Antibody Fv variants against a Deinococcus DUF559 domain-containing protein

The target was a DUF559 domain-containing protein from Deinococcus, or possibly one domain of it: MTPEEALLWRHLRGKKLGVSFRRQEPMGRYVADFVCYEQSLVIELDGSQHLNSEADRQRDADMAEHGFETLRFWNHEIRNNLSGVLERIQQTLEARGEL

The starting Fv, numbered sequentially along each chain, was: VH: EVQLVESGGGLVQPGGSLRLSCAASGFTFSSYLMNWVRQAPGKGLEWVGEIDYPDADYTTHYAESVKGRFTISRDDSKNSLYLQMNSLKTEDTAVYYCARLHDLLGPGDSPDYLFHPWGQGTTVTVSS VL: DIVMTQTPLSLSVTPGQPASISCKSSQSLDVLGSRSGLNWVLQKPGQSPQRLIYEASNRASGVPDRFSGSGSGTDFTLKISRVEAEDVGVYYCMQDLSLPTFGQGTKLEIK

A model of the two together, with the target as the first chain:
Amino acid sequence: MTPEEALLWRHLRGKKLGVSFRRQEPMGRYVADFVCYEQSLVIELDGSQHLNSEADRQRDADMAEHGFETLRFWNHEIRNNLSGVLERIQQTLEARGEL
Amino acid sequence: EVQLVESGGGLVQPGGSLRLSCAASGFTFSSYLMNWVRQAPGKGLEWVGEIDYPDADYTTHYAESVKGRFTISRDDSKNSLYLQMNSLKTEDTAVYYCARLHDLLGPGDSPDYLFHPWGQGTTVTVSS
Amino acid sequence: DIVMTQTPLSLSVTPGQPASISCKSSQSLDVLGSRSGLNWVLQKPGQSPQRLIYEASNRASGVPDRFSGSGSGTDFTLKISRVEAEDVGVYYCMQDLSLPTFGQGTKLEIK
Repeated sequence: MTPEEALLWRHLRGKKLGVSFRRQEPMGRYVADFVCYEQSLVIELDGSQHLNSEADRQRDADMAEHGFETLRFWNHEIRNNLSGVLERIQQTLEARGEL
Repeated sequence: EVQLVESGGGLVQPGGSLRLSCAASGFTFSSYLMNWVRQAPGKGLEWVGEIDYPDADYTTHYAESVKGRFTISRDDSKNSLYLQMNSLKTEDTAVYYCARLHDLLGPGDSPDYLFHPWGQGTTVTVSS
Repeated sequence: DIVMTQTPLSLSVTPGQPASISCKSSQSLDVLGSRSGLNWVLQKPGQSPQRLIYEASNRASGVPDRFSGSGSGTDFTLKISRVEAEDVGVYYCMQDLSLPTFGQGTKLEIK
């Protein structure tokens, strides 16, 4: 688990955002960095050298076919704007809970 | 009455080891993230590390200055927090506090979250 | 790591006068619901630290109402409306958004 994954997990674990997350969760042929089954939300963290945008689109499309929304964050966003990352995650969880 | 009491401090040579204990009472210890904070003589406060509660799988984090040398553990059946310090350096000389710091995004509905107790501290001196 | 910078580092105040301490963080401490990961801690001479303020503006249990916290984002302020002799000590801001870090401390003395 990367330092950035560990830092985000500090805030996702233990239902700190009101819902349960799993980390490194097998989902079909993919492994999600984090997933909330209650609100069908996947969270993925990418290093600054991540260049495979077509694979990301396919992965996200496959998840979407099963009702999952994917949020992607760069590792530098976790380090440098954790406030914004958490706000976006919570806003997404709230919007999905109202559906 | 909420209380944290540290023990186990003392004089130790560089390279030595020491184990600190913190006894908690007056709150539901197993529901809270617990912290160690230290203060070198004449200096400010420095966070050392944390250990989460059971529902968060006892996840630990450490300050870079102690990572790999210090280990935090807890025994919820005894309401106790521990700090194992190995490979001690003179820079580790400090008063060590057990604390329940505020846990942003932690359980917000618990009546105990308004109490963020600190212990009285235990002194560790690392000297030849 | 989030760097916390306090100003001033030392403050000498006549009893009954107000005091103000600034704390700036290297990144925003805001979280959902208008909350902030900013806390204030006081260490009186010869004592262990004690909590004053959590989430930027909430007084901890037992803290007199002459203490108030304000601010958001990266800029935070602790104010004491009328300083009393018992308020002497070192004041620290501390963030708990990321792995906790403390400011350098502000020593408050009575003139």

All structures and binding effects were predicted from computer-generated interfaces, and none was measured.

1. The first trial put leucine in place of heavy-chain Asp52, a CDR-H2 residue that lay against target Arg13 and formed a salt bridge with it. The variant was predicted to bind far worse, and the starting design remained the baseline. No reliable binding geometry emerged, probably because leucine offered the arginine no countercharge.

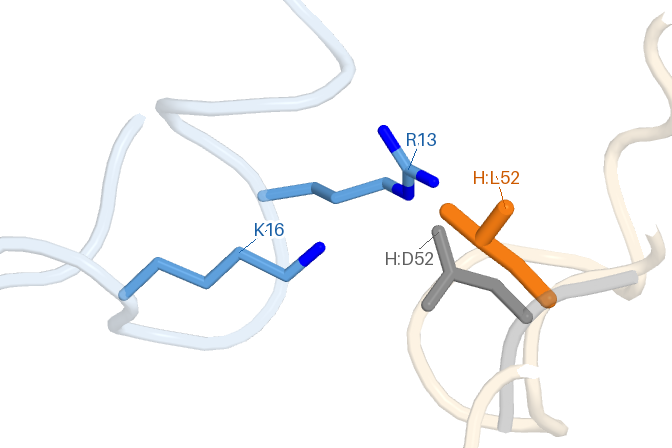
Leucine (orange) in place of heavy-chain Asp52 (gray), overlaid on the earlier pose, with target Arg13 and Lys16 (blue). Throughout, dashed lines are the polar contacts of just the one model drawn; the text counts only contacts that most of the models share.

2. Glutamate was tried in place of light-chain Asp30, which had a backbone hydrogen bond with target Ser83. Predicted binding was essentially unchanged, and aspartate stayed. The bond persisted, apparently indifferent to the longer side chain.

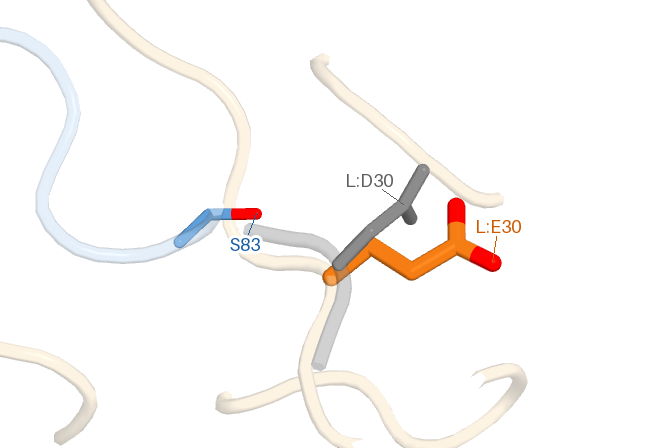
Glutamate in place of light-chain Asp30, with target Ser83.

3. Leucine in place of heavy-chain Asp52 was combined with serine in place of both heavy-chain Gly106 and light-chain Pro100. The aspartate had paired with target Arg13, while the others grazed target Lys16 and Arg10, respectively. The predicted effect was strongly negative, and all three were discarded. The Fv could not be placed confidently, which the loss of Asp52 alone could explain.

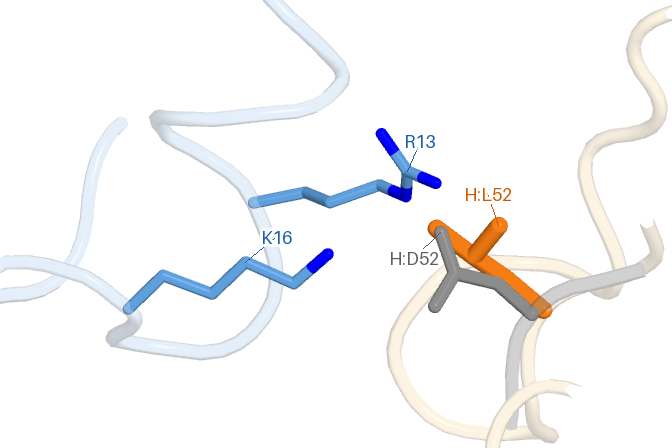
Leucine in place of heavy-chain Asp52, overlaid on the earlier pose, with target Arg13 and Lys16.

4. This trial put tryptophan in place of heavy-chain Tyr53, which brushed target Arg13 and Gly14, and glutamate in place of light-chain Pro100, which brushed target Arg10. The modelled interaction got weaker, so neither was kept. Tryptophan rested on Arg13, while Arg10 gained a salt bridge to the glutamate and contact with heavy-chain Leu33. However, heavy-chain Asp103 lost its salt bridge to target Lys16. These mixed changes did not clearly explain the result.

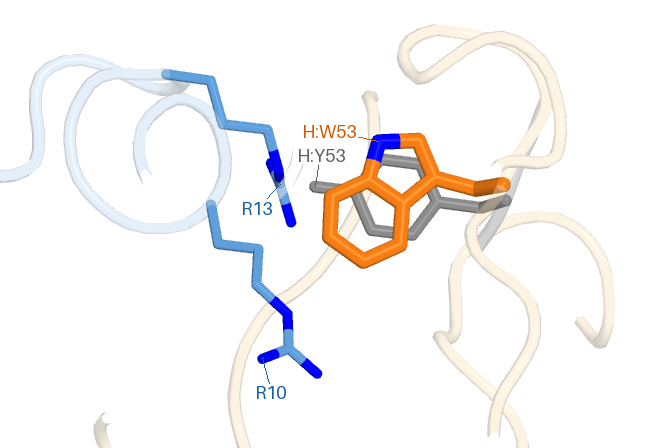
Tryptophan in place of heavy-chain Tyr53, with target Arg10 and Arg13 and the old binder overlaid on the new pose.

5. Tyrosine went in place of heavy-chain Asp52, the partner of target Arg13, and asparagine in place of heavy-chain Tyr53, which skimmed target Arg13 and Gly14. The pair was predicted to weaken binding greatly and was dropped. No dependable pose was found, plausibly because the charge at position 52 was again missing.

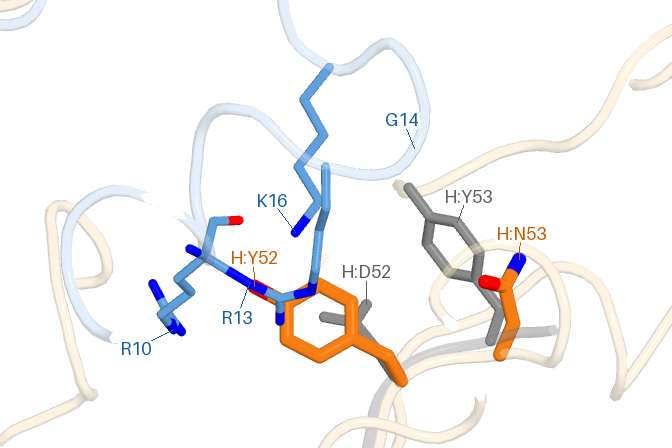
Tyrosine and asparagine in place of heavy-chain Asp52 and Tyr53, overlaid on the earlier pose, with target Arg10, Arg13, Gly14 and Lys16.

6. Arginine was tried in place of heavy-chain Glu50, which formed a salt bridge with target Arg10. This Fv was predicted to bind much more weakly and was set aside. Its placement was uncertain, but reversing the charge presumably turned attraction into repulsion.

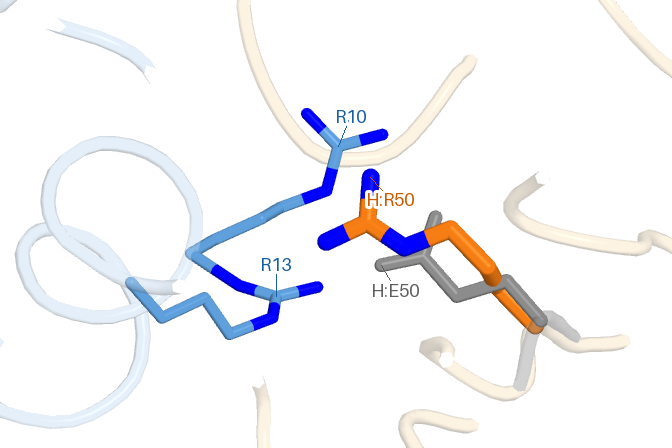
Arginine in place of heavy-chain Glu50, overlaid on the earlier pose, with target Arg10 and Arg13.

7. In CDR-H3, glutamine went in place of heavy-chain Gly106, which scarcely reached target Lys16. The predicted effect was neutral, and the baseline stood. Glutamine lay against Lys16 and hydrogen-bonded to the backbone of target Gly14, while light-chain Gln27 bonded to that of target Asn80. Such polar contacts may only have repaid the cost of displacing water.

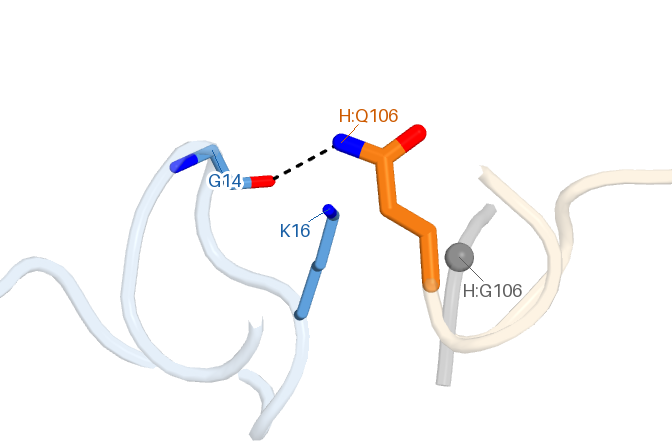
Glutamine in place of heavy-chain Gly106, with target Gly14 and Lys16.

8. Two heavy-chain replacements came together: isoleucine in place of Leu33, which grazed target Arg10 and Arg13, and aspartate in place of Tyr53, which grazed target Arg13 and Gly14. The variant was predicted to bind better and became the baseline. Isoleucine packed against Arg10, and the new aspartate formed a salt bridge with Arg13. Heavy-chain Asp52 now also paired with Arg10, heavy-chain Asp55 met target Trp9, and light-chain Gln27 bonded to the backbone of target Asn80, although heavy-chain Asp103 lost its bridge to target Lys16. A closer fit around the arginines was a likely cause, but neither replacement was tested alone.

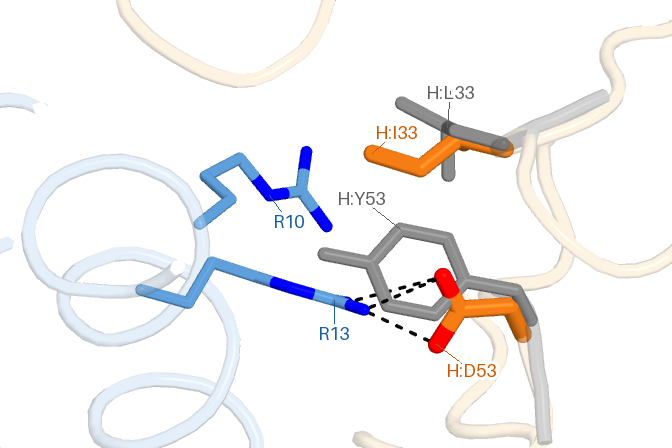
Aspartate and isoleucine in place of heavy-chain Tyr53 and Leu33, with target Arg10 and Arg13 and the old binder overlaid on the new pose.

9. This trial put asparagine in place of heavy-chain Asp53, glutamate in place of heavy-chain Asp112, and serine in place of light-chain Asp30. The first had paired with target Arg13, the second had no stable contact, and the third had a backbone hydrogen bond with target Ser83. The modelled interaction got stronger, and all three were carried forward. Asn53 only brushed Arg13, Glu112 still lacked a lasting contact, and Ser30 kept the bond. The contacts left the gain unexplained, though the salt bridge at position 53 appeared dispensable.

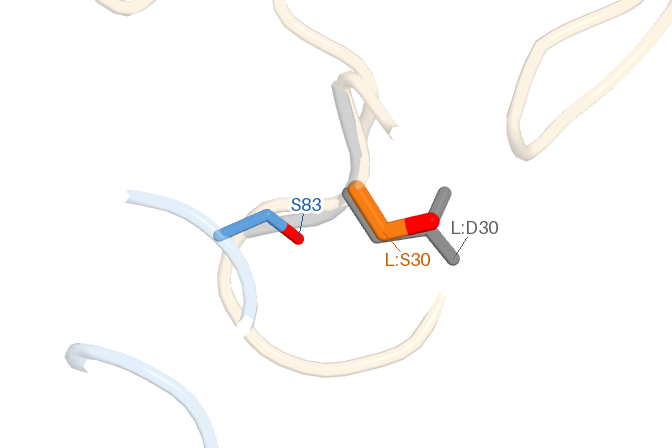
Serine in place of light-chain Asp30, with target Ser83.

10. Asparagine in place of heavy-chain Asp55 accompanied phenylalanine in place of light-chain Leu99. The aspartate had rested on target Trp9 and hydrogen-bonded with it and target Arg23, while the leucine lay against target Leu7. Together they were predicted to weaken binding sharply, and neither was retained. With no trustworthy pose, lost charge and added bulk were both possible causes.

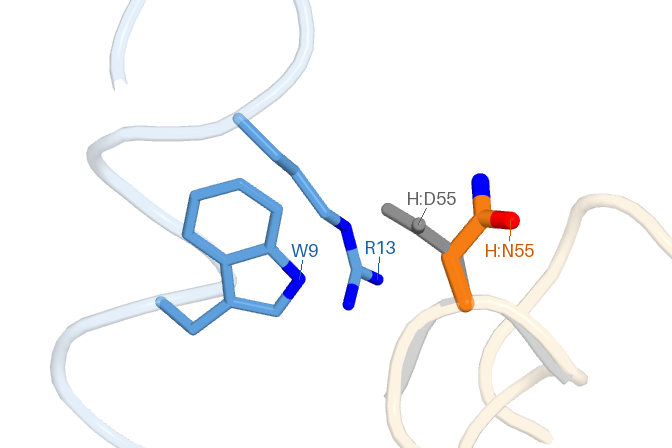
Asparagine in place of heavy-chain Asp55, overlaid on the earlier pose, with target Trp9 and Arg13.

11. Leucine in place of heavy-chain Asp52, still paired with target Arg13, was tested on the current baseline. The variant was predicted to bind far worse and was rejected. It lacked a reliable pose, suggesting that the intervening replacements had not made this acid redundant.

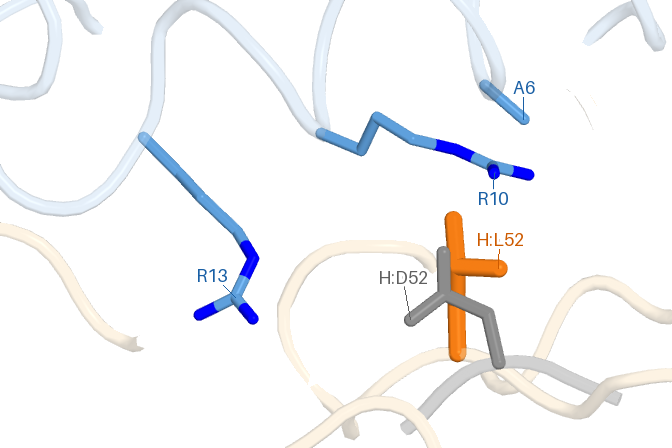
Leucine in place of heavy-chain Asp52, with target Ala6, Arg10 and Arg13.

12. Valine went in place of heavy-chain Ala56, which lightly touched target Met1, Trp9, Arg13 and Arg23. The predicted effect was negative, so alanine stayed. Valine pressed against Met1 and Trp9, but heavy-chain Asp57 lost its salt bridge to Arg23. The branched side chain may have pushed its neighbour out of position.

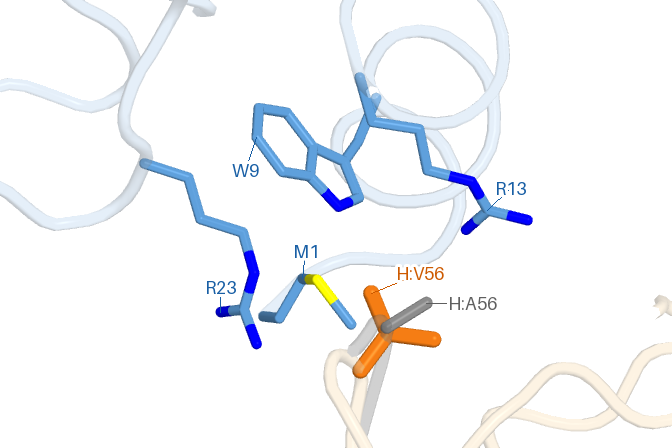
Valine in place of heavy-chain Ala56, with target Met1, Trp9, Arg13 and Arg23.

13. Aspartate in place of heavy-chain Glu50, a partner of target Arg10, came with valine in place of light-chain Leu29, which grazed target Ser83, and phenylalanine in place of light-chain Leu32, which rested on target Leu17. The variant was predicted to bind about equally well and was not adopted. Asp50 kept the salt bridge, Val29 made no stable contact, and Phe32 lay against target Glu87 and Gln90. Elsewhere, gains and losses may have cancelled: for example, heavy-chain His61 gained a hydrogen bond to Arg10, while light-chain Leu99 left target Leu7.

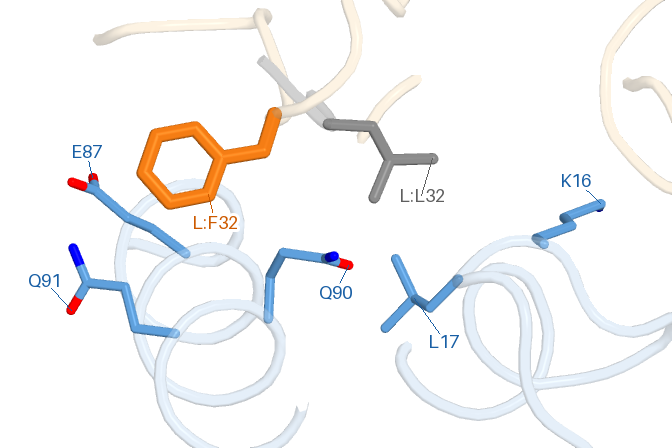
Phenylalanine in place of light-chain Leu32, with target Lys16, Leu17, Glu87, Gln90 and Gln91.

14. Asparagine was put in place of heavy-chain Asp55, which engaged target Trp9 and Arg23, and aspartate in place of light-chain Ser30, which bonded with target Ser83. The modelled interaction got much weaker, and both were discarded. The pose shifted, neither new residue held a steady contact, and heavy-chain Ile33 left target Arg10. Since earlier baselines had accommodated Asp30, the loss of Asp55 seemed the likelier cause, though it was never isolated.

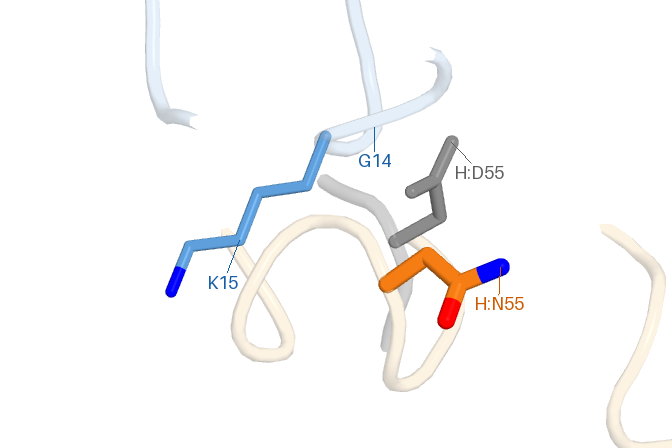
Asparagine in place of heavy-chain Asp55, with target Gly14 and Lys15 and the old binder overlaid on the new pose.

15. Glycine was tried in place of light-chain Leu32, which lay against target Leu17. Predicted to bind more tightly, this variant became the baseline. Glycine merely brushed target Gln90, heavy-chain Asp103 gained a backbone hydrogen bond with target Lys16, and light-chain Gln27 stopped packing against target Asn80. A more flexible CDR-L1 may have let the Fv settle better, although the contacts gave no clear explanation.

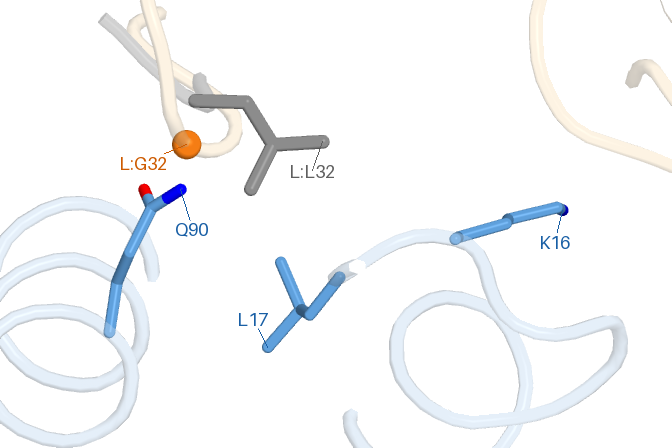
Glycine in place of light-chain Leu32, with target Lys16, Leu17 and Gln90.

16. This trial put isoleucine in place of heavy-chain Gly106, which skimmed target Gly14 and Lys16, and glutamate in place of light-chain Gly32, which skimmed target Gln90. The predicted effect was large and negative, and both glycines stayed. No convincing pose emerged. Stiffer loops or repulsion from target Glu87 might have contributed, but size alone seemed insufficient, since each position had tolerated a larger residue.

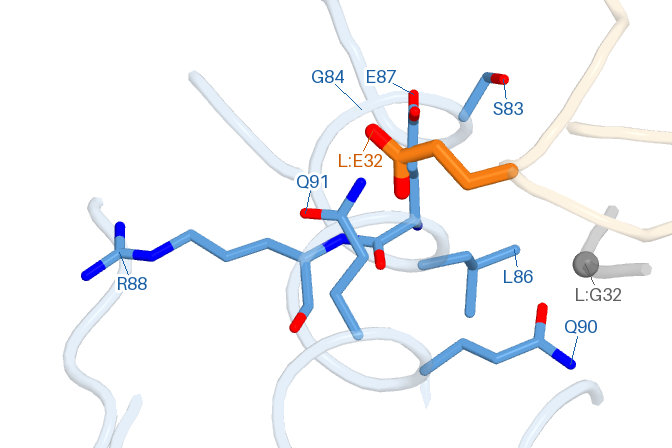
Glutamate in place of light-chain Gly32, overlaid on the earlier pose, with target residues including Ser83, Leu86, Glu87 and Gln90.

17. Leucine went in place of both heavy-chain Ile33, which rested on target Arg10, and heavy-chain Asp52, which bridged target Arg10 and Arg13. The variant was predicted to bind worse and was not kept. Leu33 only grazed Arg10, and Leu52 only grazed target Ala6. Among other rearrangements, heavy-chain Asp55 exchanged its hydrogen bond to target Trp9 for a salt bridge with Arg13, perhaps partly covering for the missing acid.

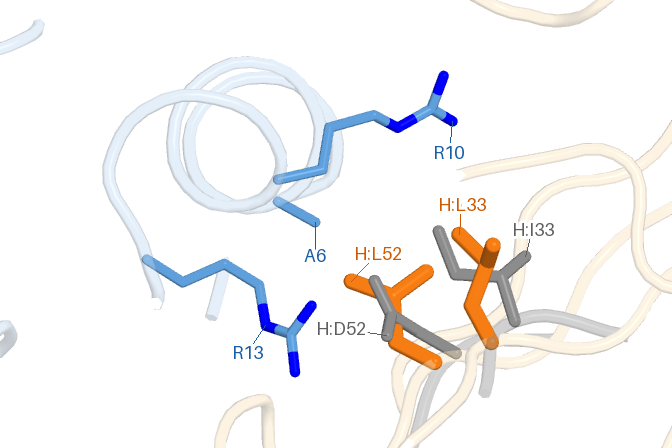
Leucine in place of heavy-chain Asp52 and Ile33, with target Ala6, Arg10 and Arg13.

18. Serine was tried in place of light-chain Leu97, which packed against target Leu82 and Ser83 and had a backbone hydrogen bond with target His11. The replacement was predicted to weaken binding, so leucine stayed. The bond survived but the packing vanished, suggesting that the hydrophobic side chain mattered. Light-chain Val31 reached target Leu86, but light-chain Leu99 left target Leu7 and heavy-chain Asp103 lost its bond with target Lys16.

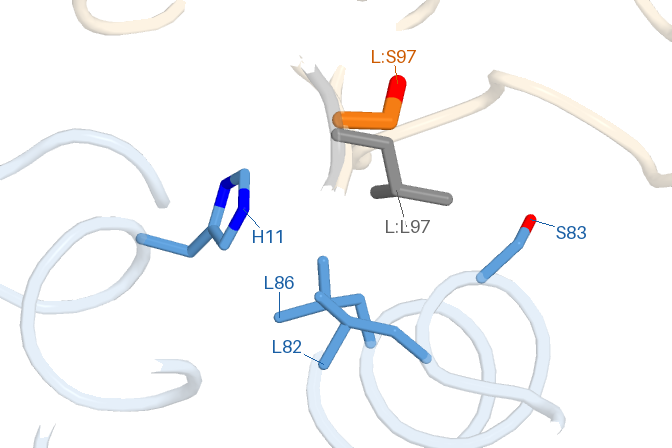
Serine in place of light-chain Leu97, with target His11, Leu82, Ser83 and Leu86.

The best design came from trial 15 and was predicted to bind far better than the start, with a confidently modelled interface. It carried heavy-chain Ile33, Asn53 and Glu112 and light-chain Ser30 and Gly32: VH: EVQLVESGGGLVQPGGSLRLSCAASGFTFSSYIMNWVRQAPGKGLEWVGEIDNPDADYTTHYAESVKGRFTISRDDSKNSLYLQMNSLKTEDTAVYYCARLHDLLGPGDSPEYLFHPWGQGTTVTVSS VL: DIVMTQTPLSLSVTPGQPASISCKSSQSLSVGGSRSGLNWVLQKPGQSPQRLIYEASNRASGVPDRFSGSGSGTDFTLKISRVEAEDVGVYYCMQDLSLPTFGQGTKLEIK

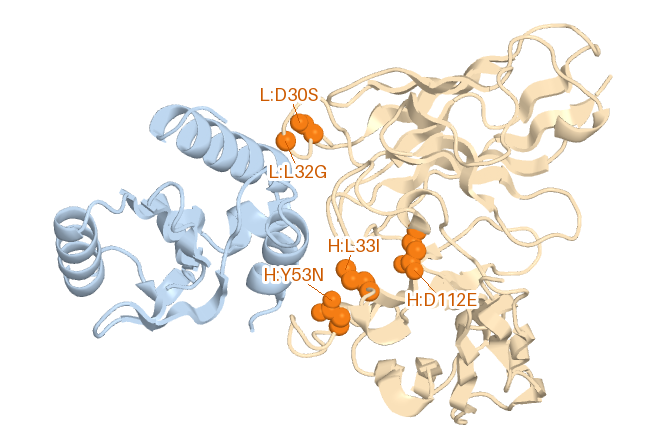
The final complex, with the target pale blue, the binder pale orange, and side chains differing from the start as orange spheres.

Overall, the predictions favored an acidic CDR-H2 facing the target's arginines. Heavy-chain Glu50 and Asp52 held target Arg10 and Arg13, with heavy-chain Ile33 packed against Arg10, while heavy-chain Asp55 and Asp57 engaged target Trp9 and Arg23. Among light-chain positions, they favored leucine at 97 against target Leu82 and Ser83, and glycine at 32, with Leu99 retained against target Leu7 and a backbone hydrogen bond from position 30 to Ser83. They argued against reversing the charge at heavy-chain position 50, removing it at 52 and probably 55, enlarging heavy-chain Ala56 to valine, or trading light-chain Leu97 for a small polar residue. Preserving these charge pairs and hydrophobic contacts served predicted binding better than simply adding new contacts.